The target is a type II toxin-antitoxin system RelE/ParE family toxin from Erwiniaceae.

Target sequence: MTRATLSEEAELDLAEIREYSIGQFSRAIAKEYLSNMRQTMKRLADHPAIGEDKSNELWPGVRCFPYMSHGIYFIEVKDGIAVIGIIHQSRLPTVLLKRQPDA

Starting minibinder sequence: MSKKEQYKEVLEIRSKVRKALGGFMSEEEMEEADRKTAKVLKKYGLTNEEAIIQAFKLFGKFKFR

Predicted complex (target, then binder):
Amino acid sequence: MTRATLSEEAELDLAEIREYSIGQFSRAIAKEYLSNMRQTMKRLADHPAIGEDKSNELWPGVRCFPYMSHGIYFIEVKDGIAVIGIIHQSRLPTVLLKRQPDA
Amino acid sequence: MSKKEQYKEVLEIRSKVRKALGGFMSEEEMEEADRKTAKVLKKYGLTNEEAIIQAFKLFGKFKFR
Repeated sequence: MTRATLSEEAELDLAEIREYSIGQFSRAIAKEYLSNMRQTMKRLADHPAIGEDKSNELWPGVRCFPYMSHGIYFIEVKDGIAVIGIIHQSRLPTVLLKRQPDA
Repeated sequence: MSKKEQYKEVLEIRSKVRKALGGFMSEEEMEEADRKTAKVLKKYGLTNEEAIIQAFKLFGKFKFR
């Protein structure tokens, strides 16, 4: 059975995205956006290989899957994935370098 | 009660839900944390997002292992 889990930093990313989306659009739009993003994470846990390999830009094993205006950055773990960041497409993914799980 | 103390209370509830996976929460754990904080958030007039964001700024990562 596969699972998608989120780091503390990824949970913070979700909170910031939700706050921004509510302010710019509505609570209903933000809810739908985040619900669909969570479903995408569930699919990634089942099929992590659909994510683009970002090992050269970040660290070995990091993959990215685009969802709307964000990239979902994750690593494959024994029983699924661990999401390490959810970064707006306008930002450089190198901001994630501070978030390596062993740090 | 100060805002800082209010944020700390929300953080502590969420930390009880956050478990053995080194700071990672599953979707189910996140939903449970949201449910467990709902009463406190309503009591203080806080949004979930405000509490998470401000608690992280004030207290950093949760270290309850």

All structures and binding effects described here come from computation, not measurement.

A quick pass on p.Glu27Pro suggests that it helps binding. The starting design has no reliable placement on the target, whereas this variant docks with Pro27, in binder helix 2, against target Leu6 and Arg38. Proline restricts the backbone and offers a small nonpolar ring, and either property may help seat the helix. This variant becomes the incumbent, the design on which new mutations are made.

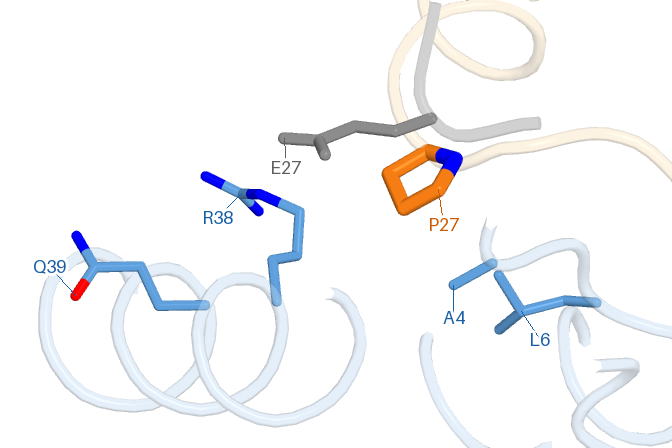
Close-up of p.Glu27Pro, with the old side chain in gray, the new one in orange, and target residues including Leu6 and Arg38 in blue. Only one of the repeated predictions is pictured each time, with dashes for its possible hydrogen bonds; the text goes by what most predictions agree on, which may be fewer bonds.

With p.Phe56Ile/p.Lys63Asn, the binder is expected to bind far less tightly. In the incumbent, Phe56 of helix 3 rests on target Leu12, and loop residue Lys63 grazes target Glu8. The variant cannot be placed reliably. Isoleucine, branched close to the backbone, may fit poorly against Leu12, but either mutation could be responsible. Neither is kept.

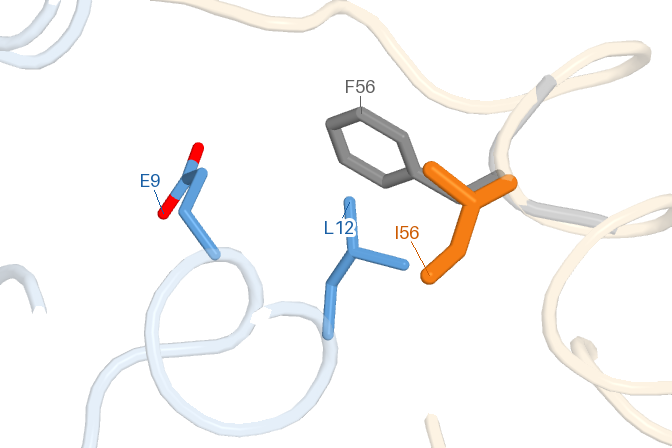
The p.Phe56Ile mutation, laid onto the incumbent's pose, with target Glu9 and Leu12.

Bearing p.Phe62Ser, the binder is predicted to bind the target much more weakly. Its loop residue Phe62 has no consistent target contact at this stage, yet the serine variant loses its defined binding mode. The contacts do not explain this result, and the incumbent stands.

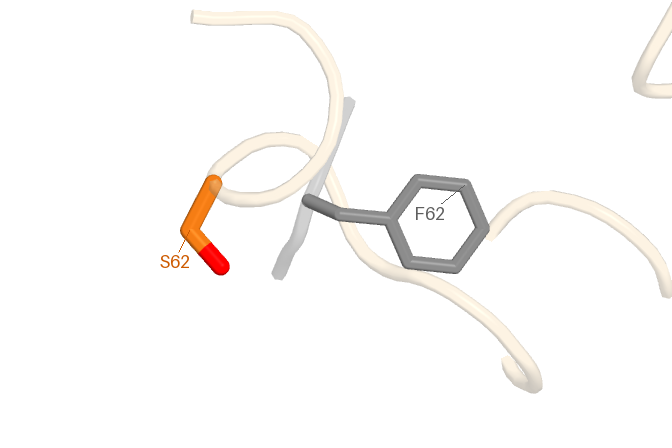
The p.Phe62Ser mutation on the incumbent's pose, with no target residue near enough to draw.

Placing p.Glu49Arg/p.Ile52Val in the binder likely makes it much poorer than the incumbent. Both original helix 3 residues lie against target Ala15, and Glu49 also forms a salt bridge with target Arg18. The variant has no dependable pose. Arginine would bring like charges together, while valine would shorten the reach toward Ala15. Both are plausible costs, and the pair is dropped.

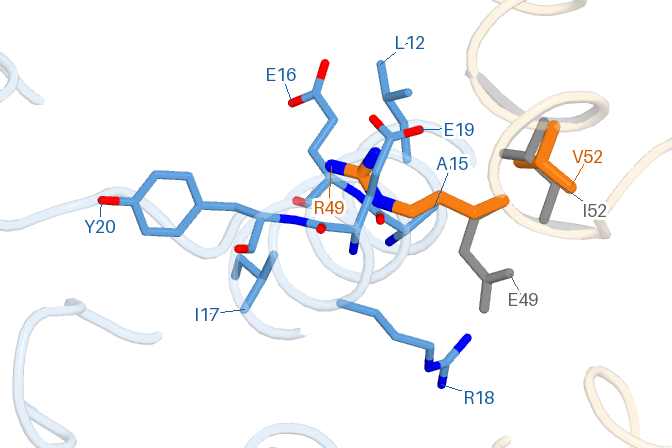
The p.Glu49Arg/p.Ile52Val pair, overlaid on the incumbent's pose, near target Ala15, Arg18 and Glu19.

On a quick pass, p.Lys63Pro seems to hurt predicted binding badly. Binder Lys63 only brushes target Glu8, so the loss of a settled pose is hard to attribute to that contact. Proline may force an unsuitable shape on the loop, although the earlier asparagine variant leaves open that lysine itself matters. Lys63 stays.

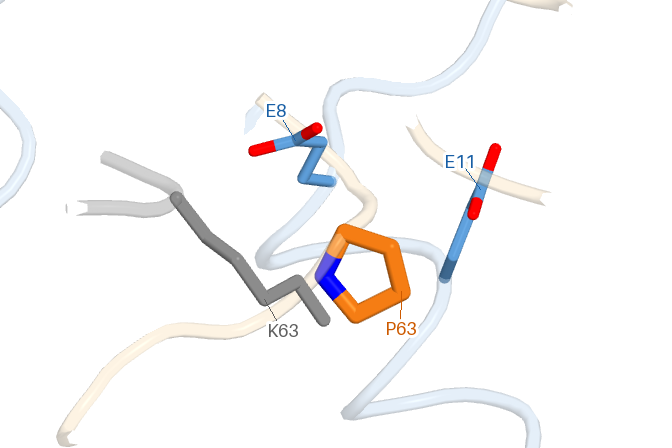
The p.Lys63Pro mutation on the incumbent's pose, with target Glu8 and Glu11.

With p.Met30Tyr/p.Lys63His, binding is expected to be much weaker. Met30, in binder helix 2, nestles against target Leu6 and Glu11, while Lys63 has only its glancing contact with Glu8. The variant finds no clear placement and is discarded. A rigid aromatic ring may not fit where flexible methionine does, but replacing Lys63 has already proved costly alone, so tyrosine cannot be singled out.

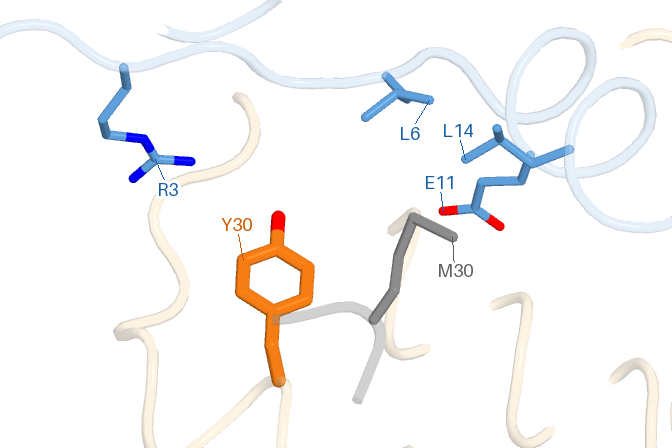
The p.Met30Tyr mutation, laid onto the incumbent's pose, among target Arg3, Leu6, Glu11 and Leu14.

Bearing p.Leu11Tyr/p.Leu21Ala, the binder is predicted to bind much more strongly. Neither helix 1 leucine holds a steady contact with the target. Now Tyr11 hydrogen-bonds to target Glu8, and Ala21 lightly touches target Arg3. Elsewhere, binder Glu49 trades contact with target Ala15 for Glu19. Tyrosine's long reach and hydroxyl donor suit a carboxylate and may explain the gain, though this step does not separate the two mutations. Both enter the incumbent.

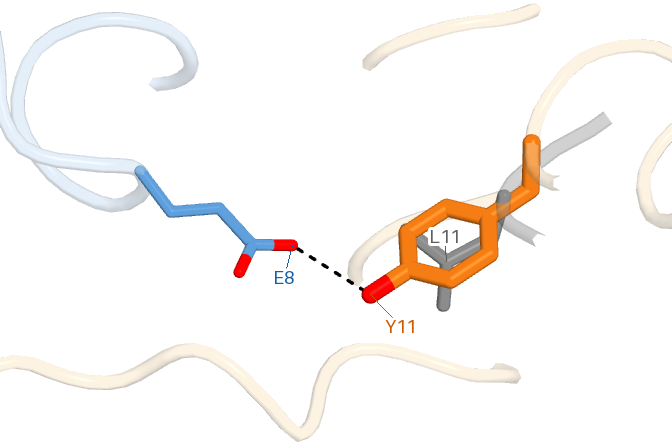
The p.Leu11Tyr mutation beside target Glu8.

Introducing p.Met30Ser likely gives a far poorer binder than the incumbent. Binder Met30 now lies against target Leu6, Glu11 and Leu14, and with serine the docking becomes uncertain. A short polar side chain presumably cannot cover the two leucines. Together with the tyrosine variant, this suggests a site that prefers a long, adaptable, nonpolar group. Met30 is retained.

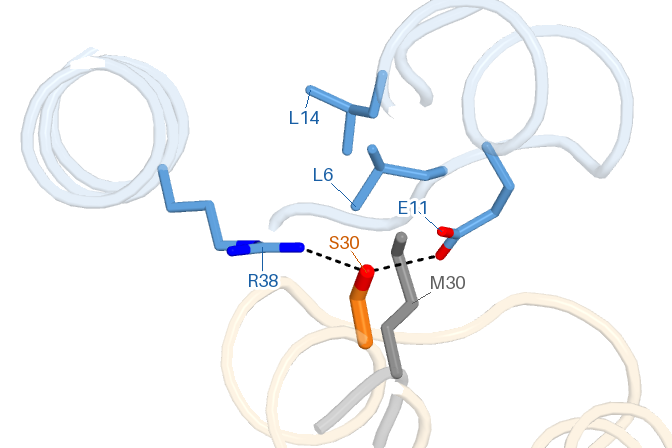
The p.Met30Ser mutation with target Leu6, Glu11, Leu14 and Arg38.

A quick look at p.Ile53Leu/p.Phe62Val suggests a large loss of predicted binding. Ile53, in binder helix 3, spans target Leu12, Ala15, Glu16 and Glu19, whereas Leu53 scarcely reaches Leu12. Binder position 62 meets target Glu8 with either side chain, and Glu49 regains target Ala15. The lost packing points toward side-chain shape at position 53, although the smaller residue at 62 may also cost something. The incumbent is unchanged.

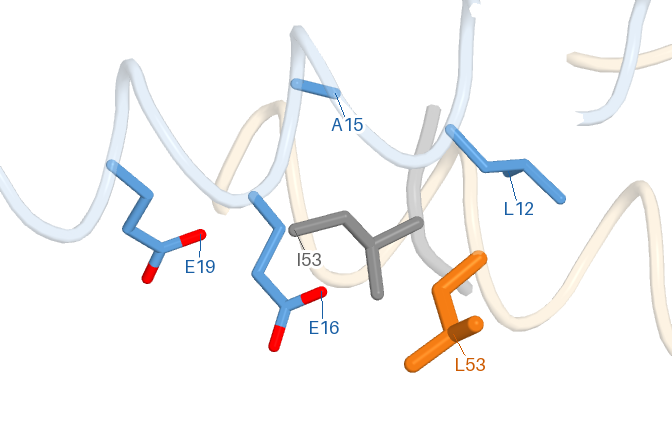
The p.Ile53Leu mutation facing target Leu12, Ala15, Glu16 and Glu19.

With p.Glu28Gln/p.Phe56Leu, the binder is expected to bind more tightly. Its Glu28 forms a salt bridge with target Lys42, while Gln28 makes no lasting contact. Leu56 keeps the phenylalanine's contacts with target Glu8 and Leu12 and adds Glu11. New packing also appears between binder Tyr11, Glu49 and Lys57 and target Glu8, Ile22 and Leu12, respectively. The smaller, helix-friendly leucine may let the surfaces settle closer, though neither mutation is tested alone. Both are carried forward.

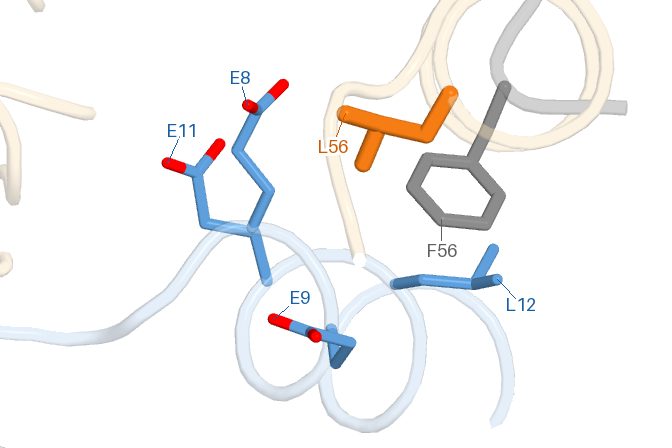
The p.Phe56Leu mutation with target Glu8, Glu9, Glu11 and Leu12.

Carrying p.Arg18Tyr/p.Phe62Asn, the binder is modelled as binding far more weakly. Binder Arg18, in helix 1, forms salt bridges with target Glu8 and Glu11; tyrosine only leans on Glu8. Binder Phe62 now covers target Glu8, Glu9 and Leu12, while asparagine keeps only Glu9. Binder Glu49 also slips off target Glu19. Lost charge pairing and lost nonpolar cover probably both contribute, and neither mutation is kept.

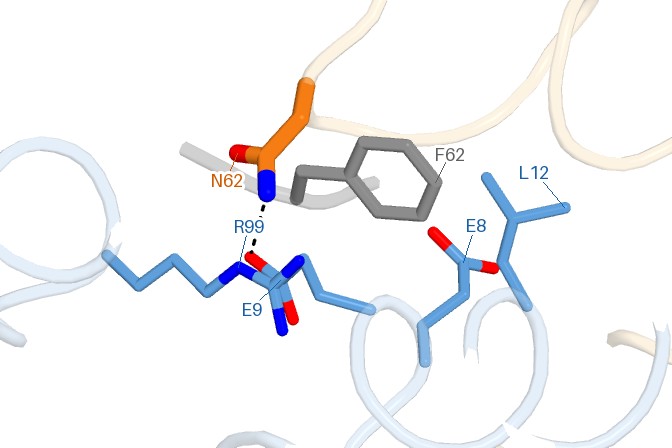
The p.Phe62Asn mutation with target Glu8, Glu9, Leu12 and Arg99.

Putting p.Tyr11Asn in the binder likely leaves it much poorer than the incumbent. Tyr11 both hydrogen-bonds to target Glu8 and rests against it, and the asparagine variant has no trustworthy pose. Asparagine can donate a hydrogen bond too, but it is probably too short here and lacks the ring's packing surface. This single mutation supports a role for Tyr11, which stays.

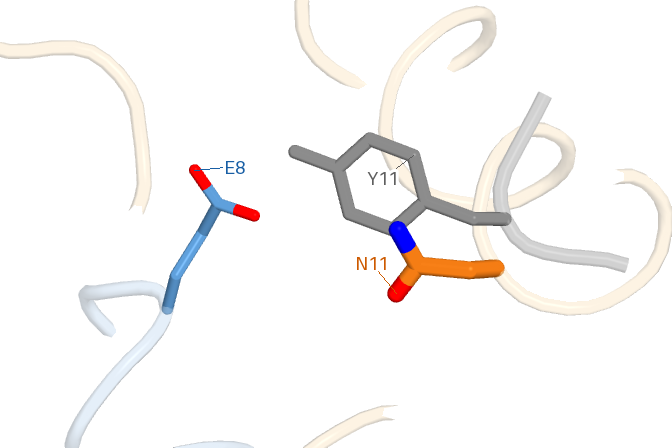
The p.Tyr11Asn mutation, overlaid on the incumbent's pose, beside target Glu8.

On a quick pass, p.Lys57Ser seems binding-neutral in the prediction. Lys57, in binder helix 3, lies along target Leu12 and forms a salt bridge with Glu16, while serine only skims Leu12. A salt bridge can add little when water competes for both charges, which may be the case here. With no clear gain, the incumbent keeps Lys57.

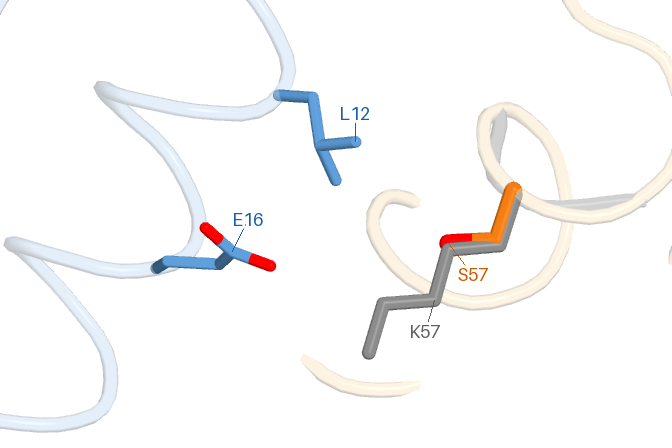
The p.Lys57Ser mutation with target Leu12 and Glu16.

With p.Met25Thr/p.Ile53Ser, the binder is expected to bind much less tightly. Its loop residue Met25 makes a backbone-to-backbone hydrogen bond with target Leu6, and Ile53 covers the target helix from Leu12 to Glu19. The variant no longer docks convincingly and is set aside. Threonine could in principle keep the backbone bond, so lost bulk at position 53 is the simpler explanation, but a disturbed loop remains possible.

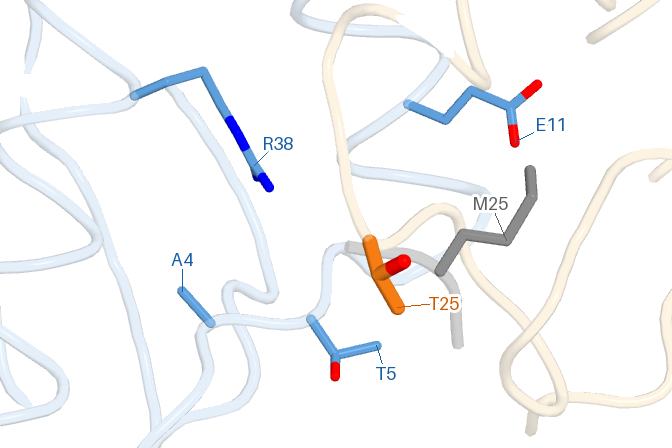
The p.Met25Thr mutation with target Ala4, Thr5, Glu11 and Arg38.

Bearing p.Arg18Gln/p.Phe62Ser, the binder is predicted to bind less strongly. Its Gln18 touches and hydrogen-bonds to target Glu8, but the arginine's salt bridges are gone. Ser62 replaces the ring's broad packing with a hydrogen bond to target Glu9, and binder Tyr11 stops packing against Glu8. Neutral hydrogen bonds appear to compensate only partly. Serine at 62 permits a defined pose here, unlike in the earlier step, so its effect seems to depend on context. The incumbent remains.

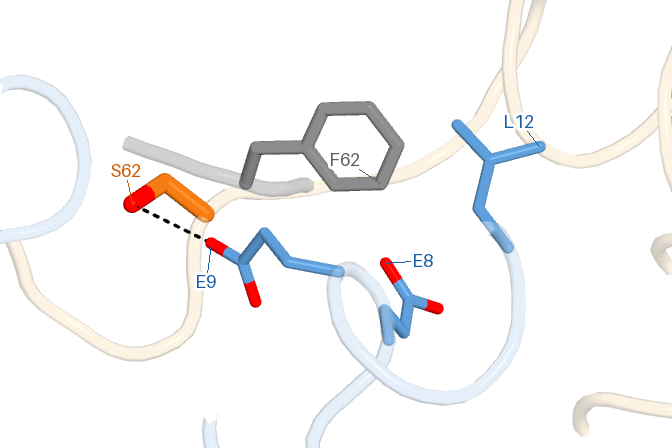
The p.Phe62Ser mutation with target Glu8, Glu9 and Leu12.

Introducing p.Tyr11Lys/p.Glu29Gln likely yields a far poorer binder than the incumbent. Binder Tyr11 engages target Glu8, and Glu29 of helix 2 forms a salt bridge with target Arg3. The variant's placement is unresolved, and it is dropped. Lysine might seem a natural partner for glutamate, but it may not reproduce tyrosine's geometry, and glutamine removes the charge facing Arg3. Their separate costs are unknown.

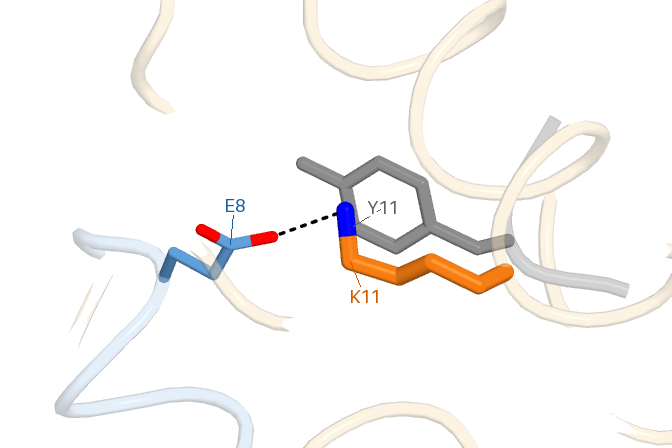
The p.Tyr11Lys mutation, laid onto the incumbent's pose, next to target Glu8.

A quick pass on p.Pro27Glu/p.Glu29Asp suggests that it hurts predicted binding. Binder Glu27 keeps contact with target Arg38 and gains salt bridges to Arg38 and Lys42, but gives up proline's contact with Leu6. The shorter Asp29 loses the salt bridge to target Arg3 and hardly reaches it. Binder Tyr11 and Glu49 also lose packing against target Glu8 and Glu19, respectively. Proline is thus not essential for docking in this background, but the new charge pairs apparently do not repay the losses. Neither mutation is kept.

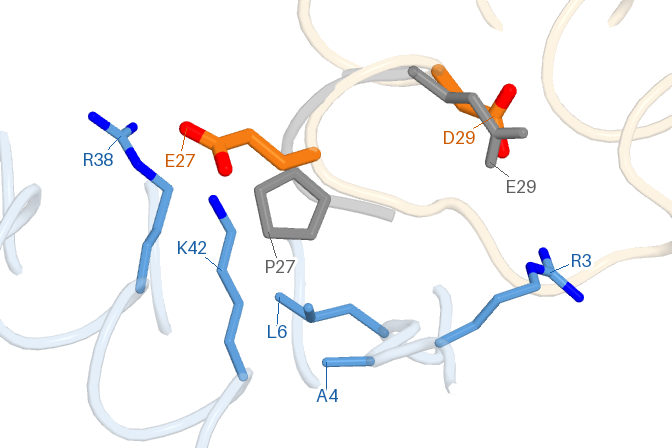
The p.Pro27Glu/p.Glu29Asp pair with target Arg3, Leu6, Arg38 and Lys42.

The best design overall is the incumbent carrying p.Leu11Tyr/p.Leu21Ala/p.Glu27Pro/p.Glu28Gln/p.Phe56Leu, which has a confidently modelled interface and is predicted to bind far better than the start.

Final sequence: MSKKEQYKEVYEIRSKVRKAAGGFMSPQEMEEADRKTAKVLKKYGLTNEEAIIQALKLFGKFKFR

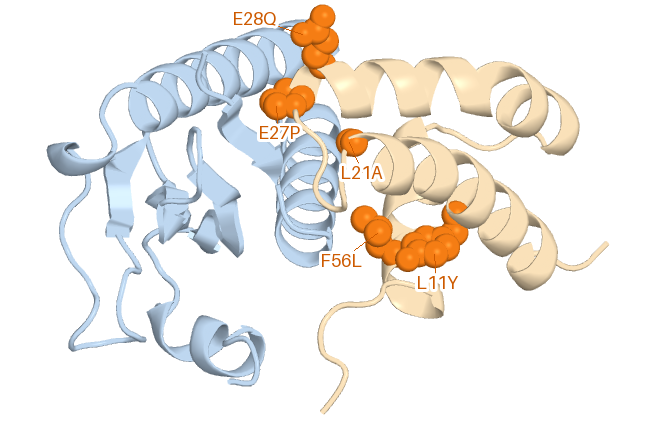
The whole final complex, with the target in pale blue, the binder in pale orange, and side chains that differ from the start as orange spheres.

The predictions favor a binder that meets target Glu8 and Glu11 with long hydrogen-bond donors and positive charge, supplied by Tyr11, Arg14 and Arg18. Along the same target helix, around Leu12 and Ala15, they favor closely fitted nonpolar groups: binder Ile52, Ile53 and Leu56, with the ring of Phe62 alongside. Farther on, acidic Glu49 suits target Arg18 and Arg27.

At the target strand around Leu6, the favored arrangement combines a backbone hydrogen bond from binder Met25 with packing from Phe24, Pro27 and Met30, while Glu29 is long enough to reach target Arg3. The roles of binder Arg14 and Phe24 rest on modelled contacts alone, and several others on paired mutations.

The predictions argue most directly against short polar residues at binder positions 11, 30 and 62 and against proline at 63. Paired mutations also caution against reshaping Ile53, neutralizing binder Arg18 or reversing the charge at 49. The salt bridges to target Glu16 and Lys42 appear dispensable, so well-fitted packing should not be traded away simply to add a charge pair.